Side-chain changes in a nanobody designed against mL53

The target is vertebrate mL53, a protein of the large subunit of the mitochondrial ribosome.

Target sequence: MAASAAQVVLKTVKSISVRFCPFESNVRATREFLYAVSSSRARSSNINCDVTVDVKHDKSEPVINIIFGDGDRLVMKGAHLTTGEMLSAFNSRCIAKNQKVEEGTKK

Starting binder, a nanobody (VHH) of 116 residues: QLQLVESGGGLVQAGGSLRLSCTASGSTYDMGWFRQGPGKEREFVAVILFGDRYLYYVDSVKGRFTISRDNAKNTLYLQMNSLKSEDTAVYYCAAISDSYDDEPYWGKGTRVTVSS

Predicted complex (target, then binder):
């Protein structure tokens, strides 16, 4: 987790919404993902990215909903993903979109 | 095995205040307060996630309740002000163990009764 968290950059992310039941079993991956995107390093990479949490107690499965600055959406249903899988899916999209932003500013 | 012990419940008049405490027998990640009123299911009240980075409250208690924790004492607090009769409930402490098991633990609860 620490290495993956150190690679999190939110420059191209508009919002991240995490809905989960923090005090149920099998939410570890969702909790770890939330903490990675909420770290000081991640937050400083884009102070305008909204990270919100919808706390539930109804045993519903966790859902992570991400909206990128370009309007693209990523939805992860955390009951079936490991922390590494979540971070890989998220980071690969962030990296690809950041490359497009850099290309736009350099021509 | 993590143990949670709540205290501070009691009888209070509407408009009054109480402070609940929950002491954990070991280190915890996240901690929170839930409550169960007469004839109701247990409901979320307040939670501290990620140390004290994310503090969340159910809408009915915003502005009246304040969640906090003292990590040196392994203690979670709930300051309840401007109490209303609908706040009458058994209040439960919840915590995630700071160990490999990543399991939720619950206290036995402390009763709060708000009289008009």

Numbering runs sequentially along each chain and follows no antibody scheme. The site on the target combines a helical face (R28, R31, L34, Y35, S38), strand residues (F20, V53, V55) and loops (P22 to S25, and H57). At the start, binder D30, F34, V47, A94, I96 and P104 gather around target F23, and D30 forms a salt bridge with target R31.

Nothing here has been measured: all structures and effects on binding are computed predictions. Each variant is built from, and compared with, the best design so far, called the parent.

Variant 1. Upon L49Q+A94G, the complex is predicted to form far less readily. In the parent, binder L49 rests against target F20 and P22, and binder A94 against target F23. The variant cannot be placed reliably on the target. Glutamine brings a polar amide to a nonpolar patch and glycine removes a methyl group from beside an aromatic ring, so either change could be responsible.

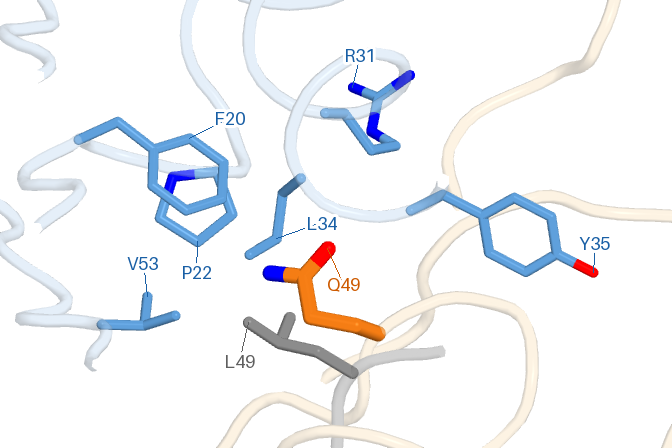
L49Q near target F20, P22 and V53, with the old side chain in gray, the new one in orange and target residues in blue. The close-ups each come from a single predicted structure, whose polar contacts are dashed; the discussion ignores those that don't recur across predictions.

Variant 2. Predicted binding verdict for G51A+L55A: greatly improved. Binder G51 has no consistent partner, whereas the new A51 lies against target L34 and Y35. Binder position 55 makes no lasting contact in either form. Elsewhere, binder L49 reaches target V53 and binder D102 gains a salt bridge with target R28. Target Y35 loses its hydrogen bonds with binder D30 and F50, and F50 leaves target S38. A methyl group filling space against the helix is the likeliest source of the gain, although the two changes are not tested apart. Both are carried forward.

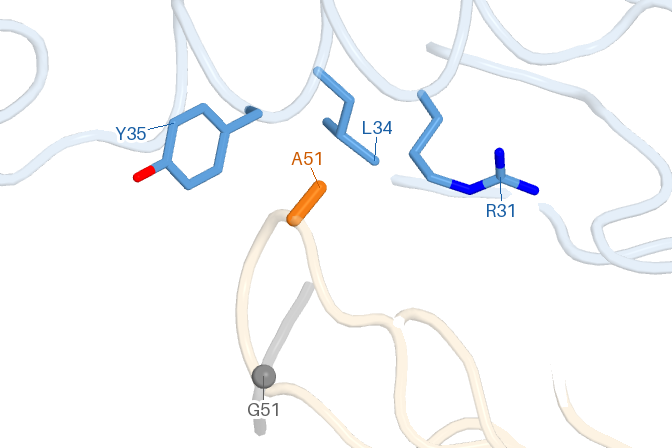
G51A beside target R31, L34 and Y35, with the old binder laid onto the new pose.

Variant 3. The computed binding outcome for Y29Q+V47F+E103S, relative to the parent, is a large loss. Binder V47 touches target F23 and V55, while the larger F47 meets target F20, P22 and F23 in a shifted pose. Binder L49 moves from target F20 and P22 to L34 and Y35, and binder D30 trades packing against target F23 for R31. The new ring may be crowding the leucine out of its place. Binder position 29 stays marginal, and 103 stays off the target.

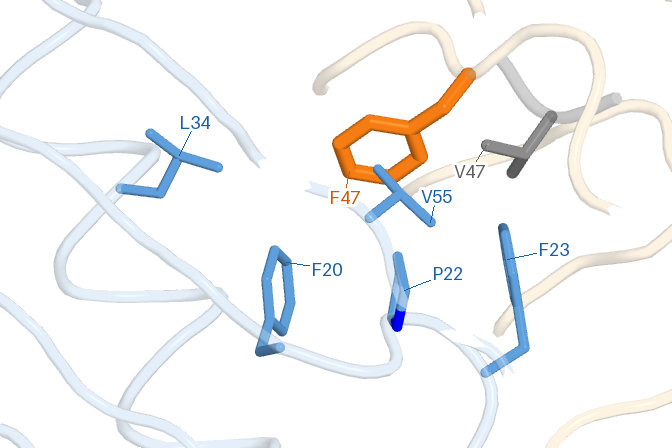
V47F among target F20, P22, F23 and V55.

Variant 4. In this binder, D30E+L49H is predicted to reduce binding sharply. The parent sets D30 against target F23 and R31, and L49 against target F20, P22 and V53. No dependable arrangement emerges for the variant. Glutamate keeps the charge but carries it farther out, while histidine puts a polar ring on a hydrophobic surface. Either could spoil the fit.

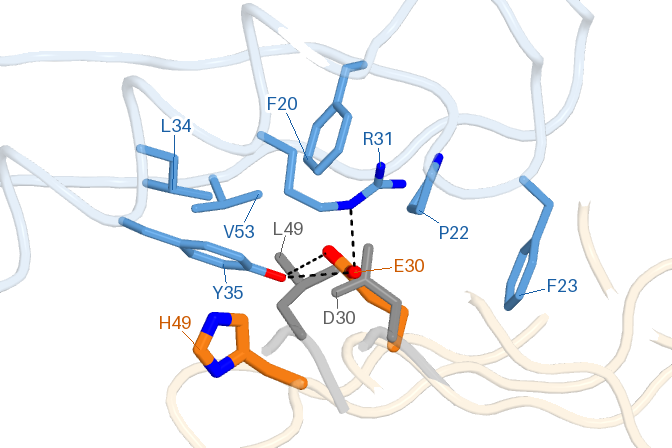
D30E+L49H with target F20, P22, F23, R31 and V53.

Variant 5. Built from the parent, Y29L+D52N+I96V is predicted to be the stronger binder. Binder L29 settles against target R31, which Y29 only grazes. The shorter V96 keeps the contacts of I96 with target F23 and R31, and binder D30 adds packing against target P22 and R31. Binder N52 remains peripheral, near target S38 and V53. Smaller side chains may let the binder close more snugly around the arginine, but no single change can be credited. All three join G51A+L55A in the new parent.

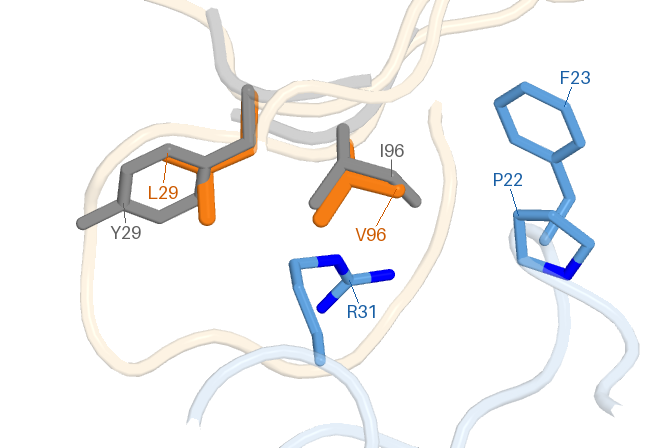
Y29L+I96V around target P22, F23 and R31.

Variant 6. With G32W+A95F+D102I, the modelled complex forms much less readily. Binder G32 only brushes target F23, but W32 spreads across target P22, F23 and V55. The pose moves, taking binder D30 off target P22 and F23, and binder L29 off target R31. Binder I102 gives up the aspartate's packing against target S25 and R28, and binder F95 finds no steady partner. The tryptophan appears to win its contacts by displacing existing ones.

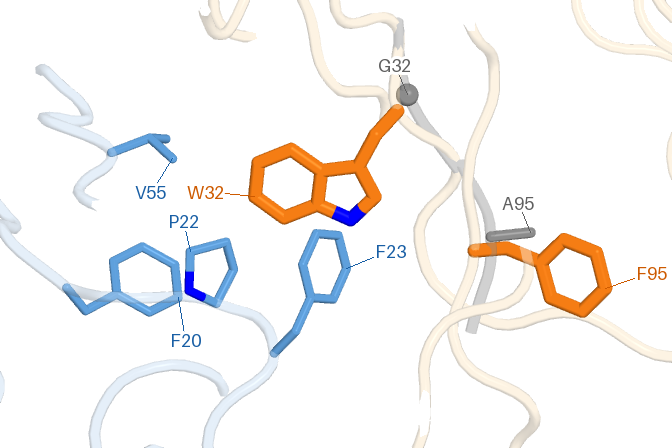
G32W+A95F with target F20, P22, F23 and V55, the old binder overlaid on the new pose.

Variant 7. Predicted binding verdict for D30I+G32A+L49Y: much worsened. The variant has no trustworthy pose, so only the parent's contacts offer clues. Isoleucine cannot replace the salt bridge from binder D30 to target R31. Alanine at binder position 32 adds bulk near target F23, and tyrosine may be too large for the space binder L49 occupies beside target F20, P22 and V53.

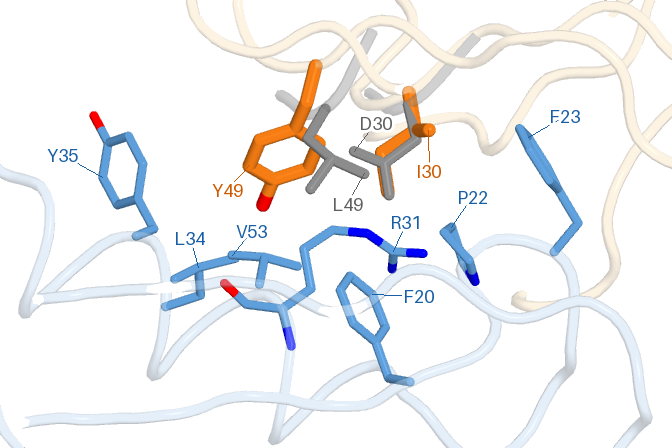
D30I+L49Y near target F20, P22, F23 and R31, with the variant laid onto the parent's pose.

Variant 8. For A51G+E103K+P104A, the predicted binding outcome against the parent is a heavy loss. Returning binder position 51 to glycine removes its packing against target L34 and leaves only a glancing contact with target Y35. Binder L29 and D30 also lose packing against target R31, and a new contact between binder W106 and target H57 does not compensate. Binder A104 still meets target F23, while binder K103 has no stable partner. This supports a role for the A51 methyl group, though the charge reversal and the lost proline may contribute.

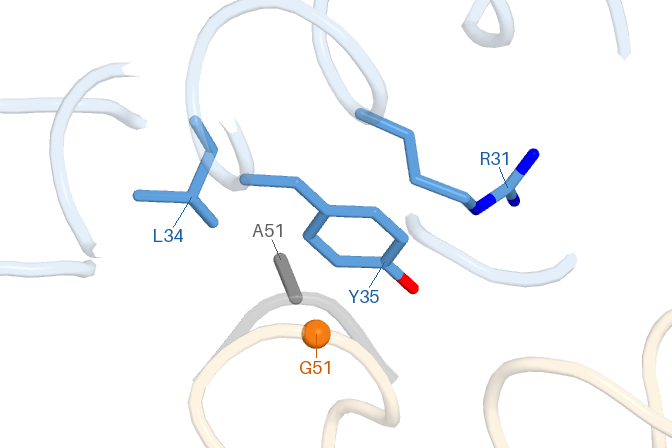
A51G beside target R31, L34 and Y35.

Variant 9. In this binder, N52E+A94F is expected to weaken binding greatly. Binder E52 makes fuller contact with target S38 than the asparagine does. However, binder F94 hardly reaches target F23, against which the small A94 fits, and the pose shifts so that binder D30, V47 and V96 all lose that ring too. A plausible reading is that phenylalanine fills the hollow that target F23 needs.

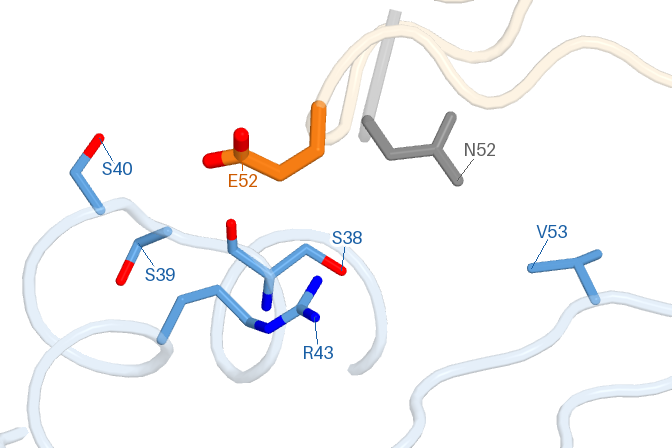
N52E near target S38, S39, S40, R43 and V53.

Variant 10. Made from the parent, D30G+G32A+V47L is modelled as a far weaker binder. No convincing complex is found. All three binder positions border target F23 in the parent. Glycine at 30 removes both packing and the salt bridge to target R31, while the larger residues at 32 and 47 may narrow the room left for the ring.

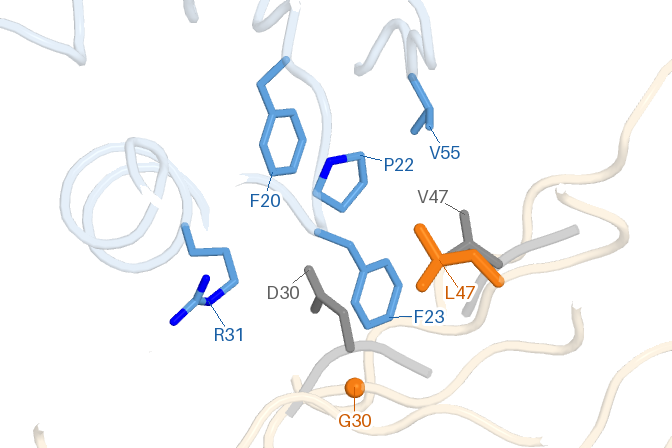
D30G+V47L with target P22, F23, R31 and V55.

Variant 11. Upon L49Y+A94L+D102R, the complex is predicted to form far less readily. Its geometry is too uncertain to read contacts from. The changes enlarge binder L49, which lies on target F20, P22 and V53, and binder A94, which lies on target F23. They also put a positive charge where binder D102 meets target S25 and R28. Crowding and charge repulsion are both plausible.

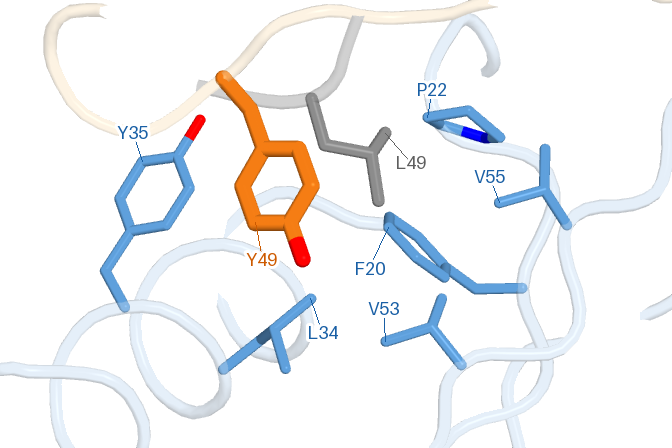
L49Y near target F20, P22, V53 and V55.

Variant 12. Computed binding verdict for F50Y+Y56P: worsened. Binder Y50 keeps the phenylalanine's contact with target Y35 and adds target S38. Binder P56 holds target V55 but loses target V53, which binder Y54 now touches. The contacts alone do not clearly explain the decline. Proline removes an aromatic surface and a backbone hydrogen-bond donor, so it may unsettle this stretch of the binder.

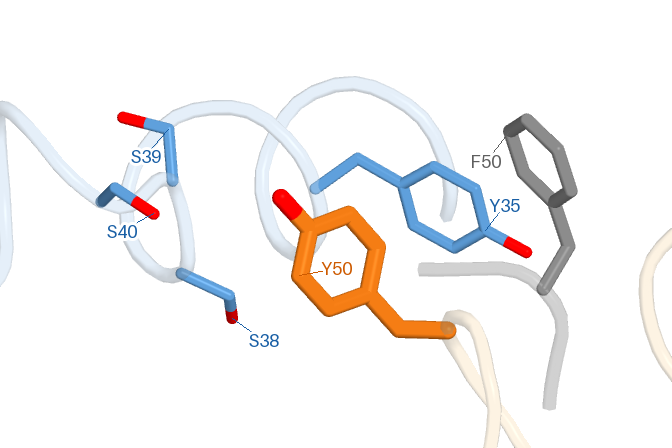
F50Y beside target Y35, S38, S39 and S40.

Variant 13. The predicted binding outcome for G32T+F50L+Y100W, compared with the parent, is a large loss. Locally the changes look productive. Binder Y100 leans on target R28, whereas W100 makes a backbone hydrogen bond to it and lies along target R31, E32 and Y35. Binder T32 now presses on target F23, and binder L50 retains target Y35. Yet binder L29 and D30 lose their packing against target R31, and D30 also leaves target P22. The added contacts seem to be worth less than those they replace.

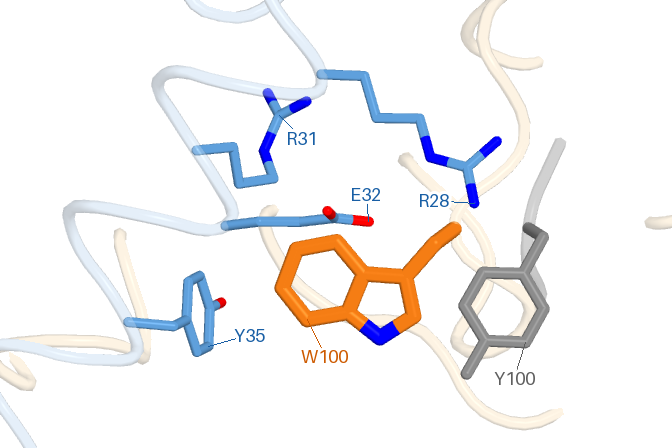
Y100W with target R28, R31, E32 and Y35, the old binder superposed on the new pose.

Variant 14. In this binder, D30K+V47I+N52E severely reduces predicted binding. The variant takes up no reliable position. Lysine replaces the acidic partner of target R31 with a like charge, which is the most obvious suspect. Isoleucine also adds bulk where binder V47 meets target F23 and V55, and the effect of the peripheral binder E52 cannot be separated out.

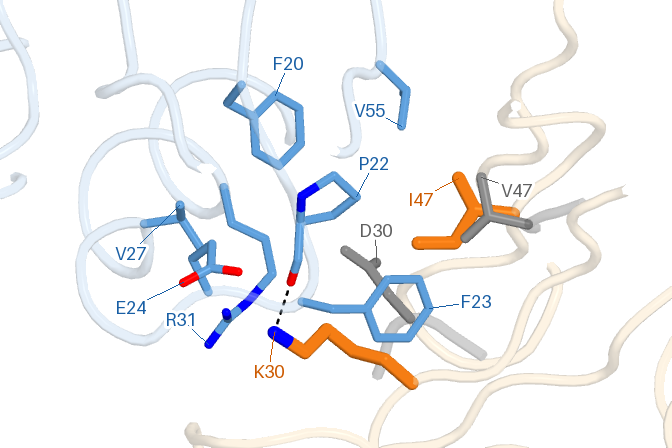
D30K+V47I near target P22, F23, R31 and V55.

Variant 15. Derived from the parent, L29S+Y100D+P104A is expected to be the weaker binder. Binder S29 and D100 only skim target R31 and R28, respectively, where leucine and tyrosine make solid contact. Binder A104 keeps the proline's contact with target F23, but binder D30 loses that ring. An arginine offers a hydrocarbon stem as well as a charge, and short polar side chains probably cover it poorly.

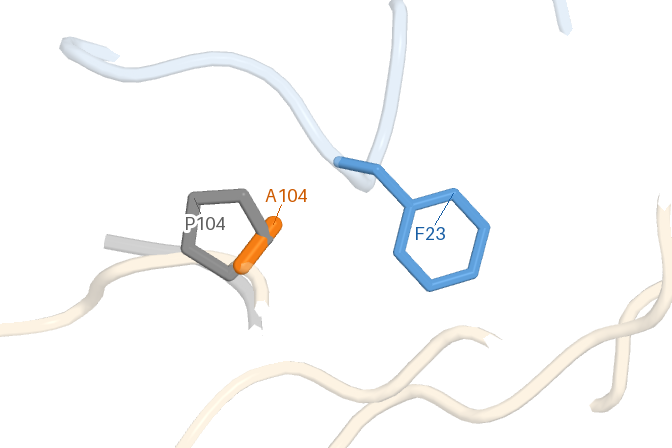
P104A beside target F23.

Variant 16. With L49T+F50M+E103F, the complex is computed to form much less readily. None of the new side chains holds a steady contact. The binder loses the packing of L49 against target F20, P22 and V53, and of F50 against target Y35, along with the faint touch of E103 on target S25. Binder D30 also leaves target F23, and binder D102 leaves target R28. Threonine may be too short and polar for its patch, and methionine lacks a flat ring to set against the tyrosine.

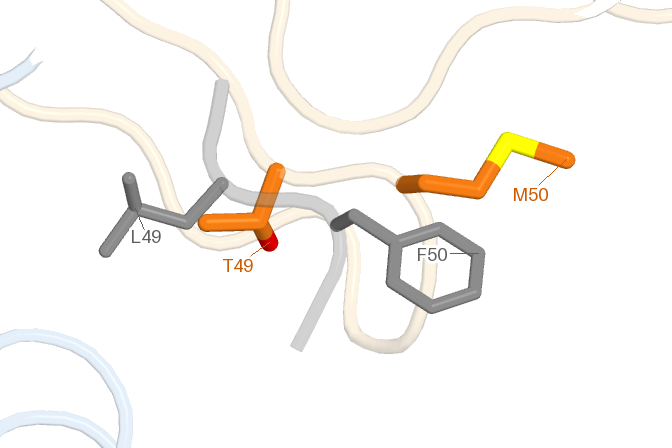
L49T+F50M with the old binder laid onto the new pose and no target residue near enough to draw.

Variant 17. Built from the parent, L29E+L49W+A94V is predicted to be by far the weaker binder. No credible pose results. Glutamate could in principle pair with target R31, where binder L29 rests, but any benefit is hidden. Tryptophan at binder position 49 and valine at 94 probably overfill the spaces beside target F20, P22 and F23.

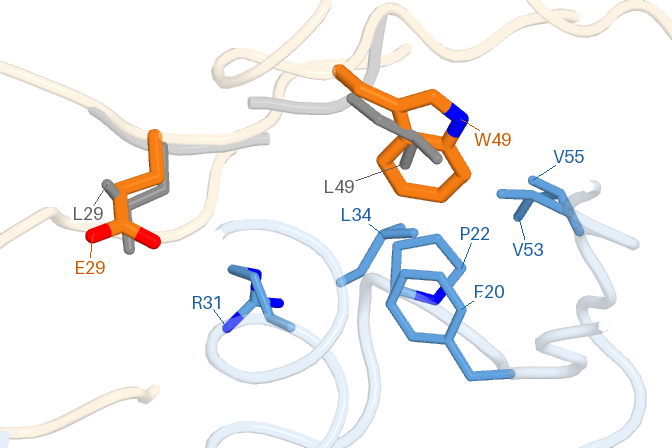
L29E+L49W near target F20, P22, R31 and V53, with the variant placed on the parent's pose.

The best design overall is variant 5, which carries Y29L+G51A+D52N+L55A+I96V. It is predicted to bind far better than the start, and its interface is modelled with confidence.

Final sequence: QLQLVESGGGLVQAGGSLRLSCTASGSTLDMGWFRQGPGKEREFVAVILFANRYAYYVDSVKGRFTISRDNAKNTLYLQMNSLKSEDTAVYYCAAVSDSYDDEPYWGKGTRVTVSS

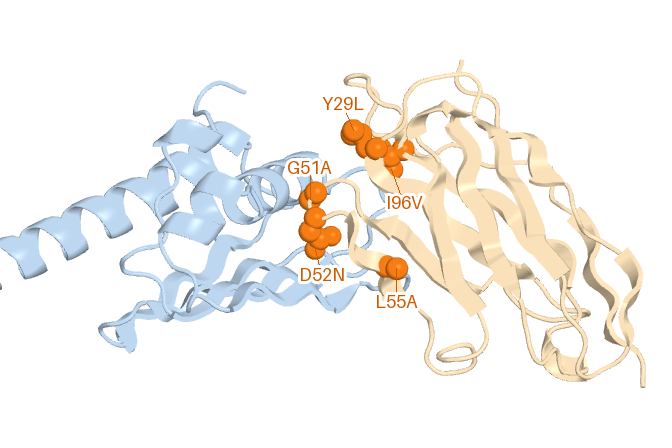
The whole final complex, with the target in pale blue, the binder in pale orange and side chains that differ from the start as orange spheres.

The predictions favor a binder that leaves room for target F23 and surrounds it closely, here with D30, F34, V47, A94, V96 and P104. Along the target strands and neighboring loops, they favor a leucine at binder position 49 against target F20, P22 and V53, supported by the aromatic binder residues F44 and Y56 at target V55. On the helix, they favor the small A51 and aromatic F50 of the binder at target Y35. Each target arginine is best served by an aspartate together with a packing surface: binder D30, L29 and V96 for R31, and binder D102 and Y100 for R28.

The predictions disfavor added bulk at binder positions 32, 47 and 94, glycine at 51 or 94, polar or aromatic replacements for L49, proline at 56, and every tested replacement of D30 or D102. Because changes always come in groups, these preferences are inferences from recurring patterns or single combined variants. Overall, the modelled target favors small adjustments that preserve the fit around its F23 and R31 over large side chains that gain contacts at the expense of that fit.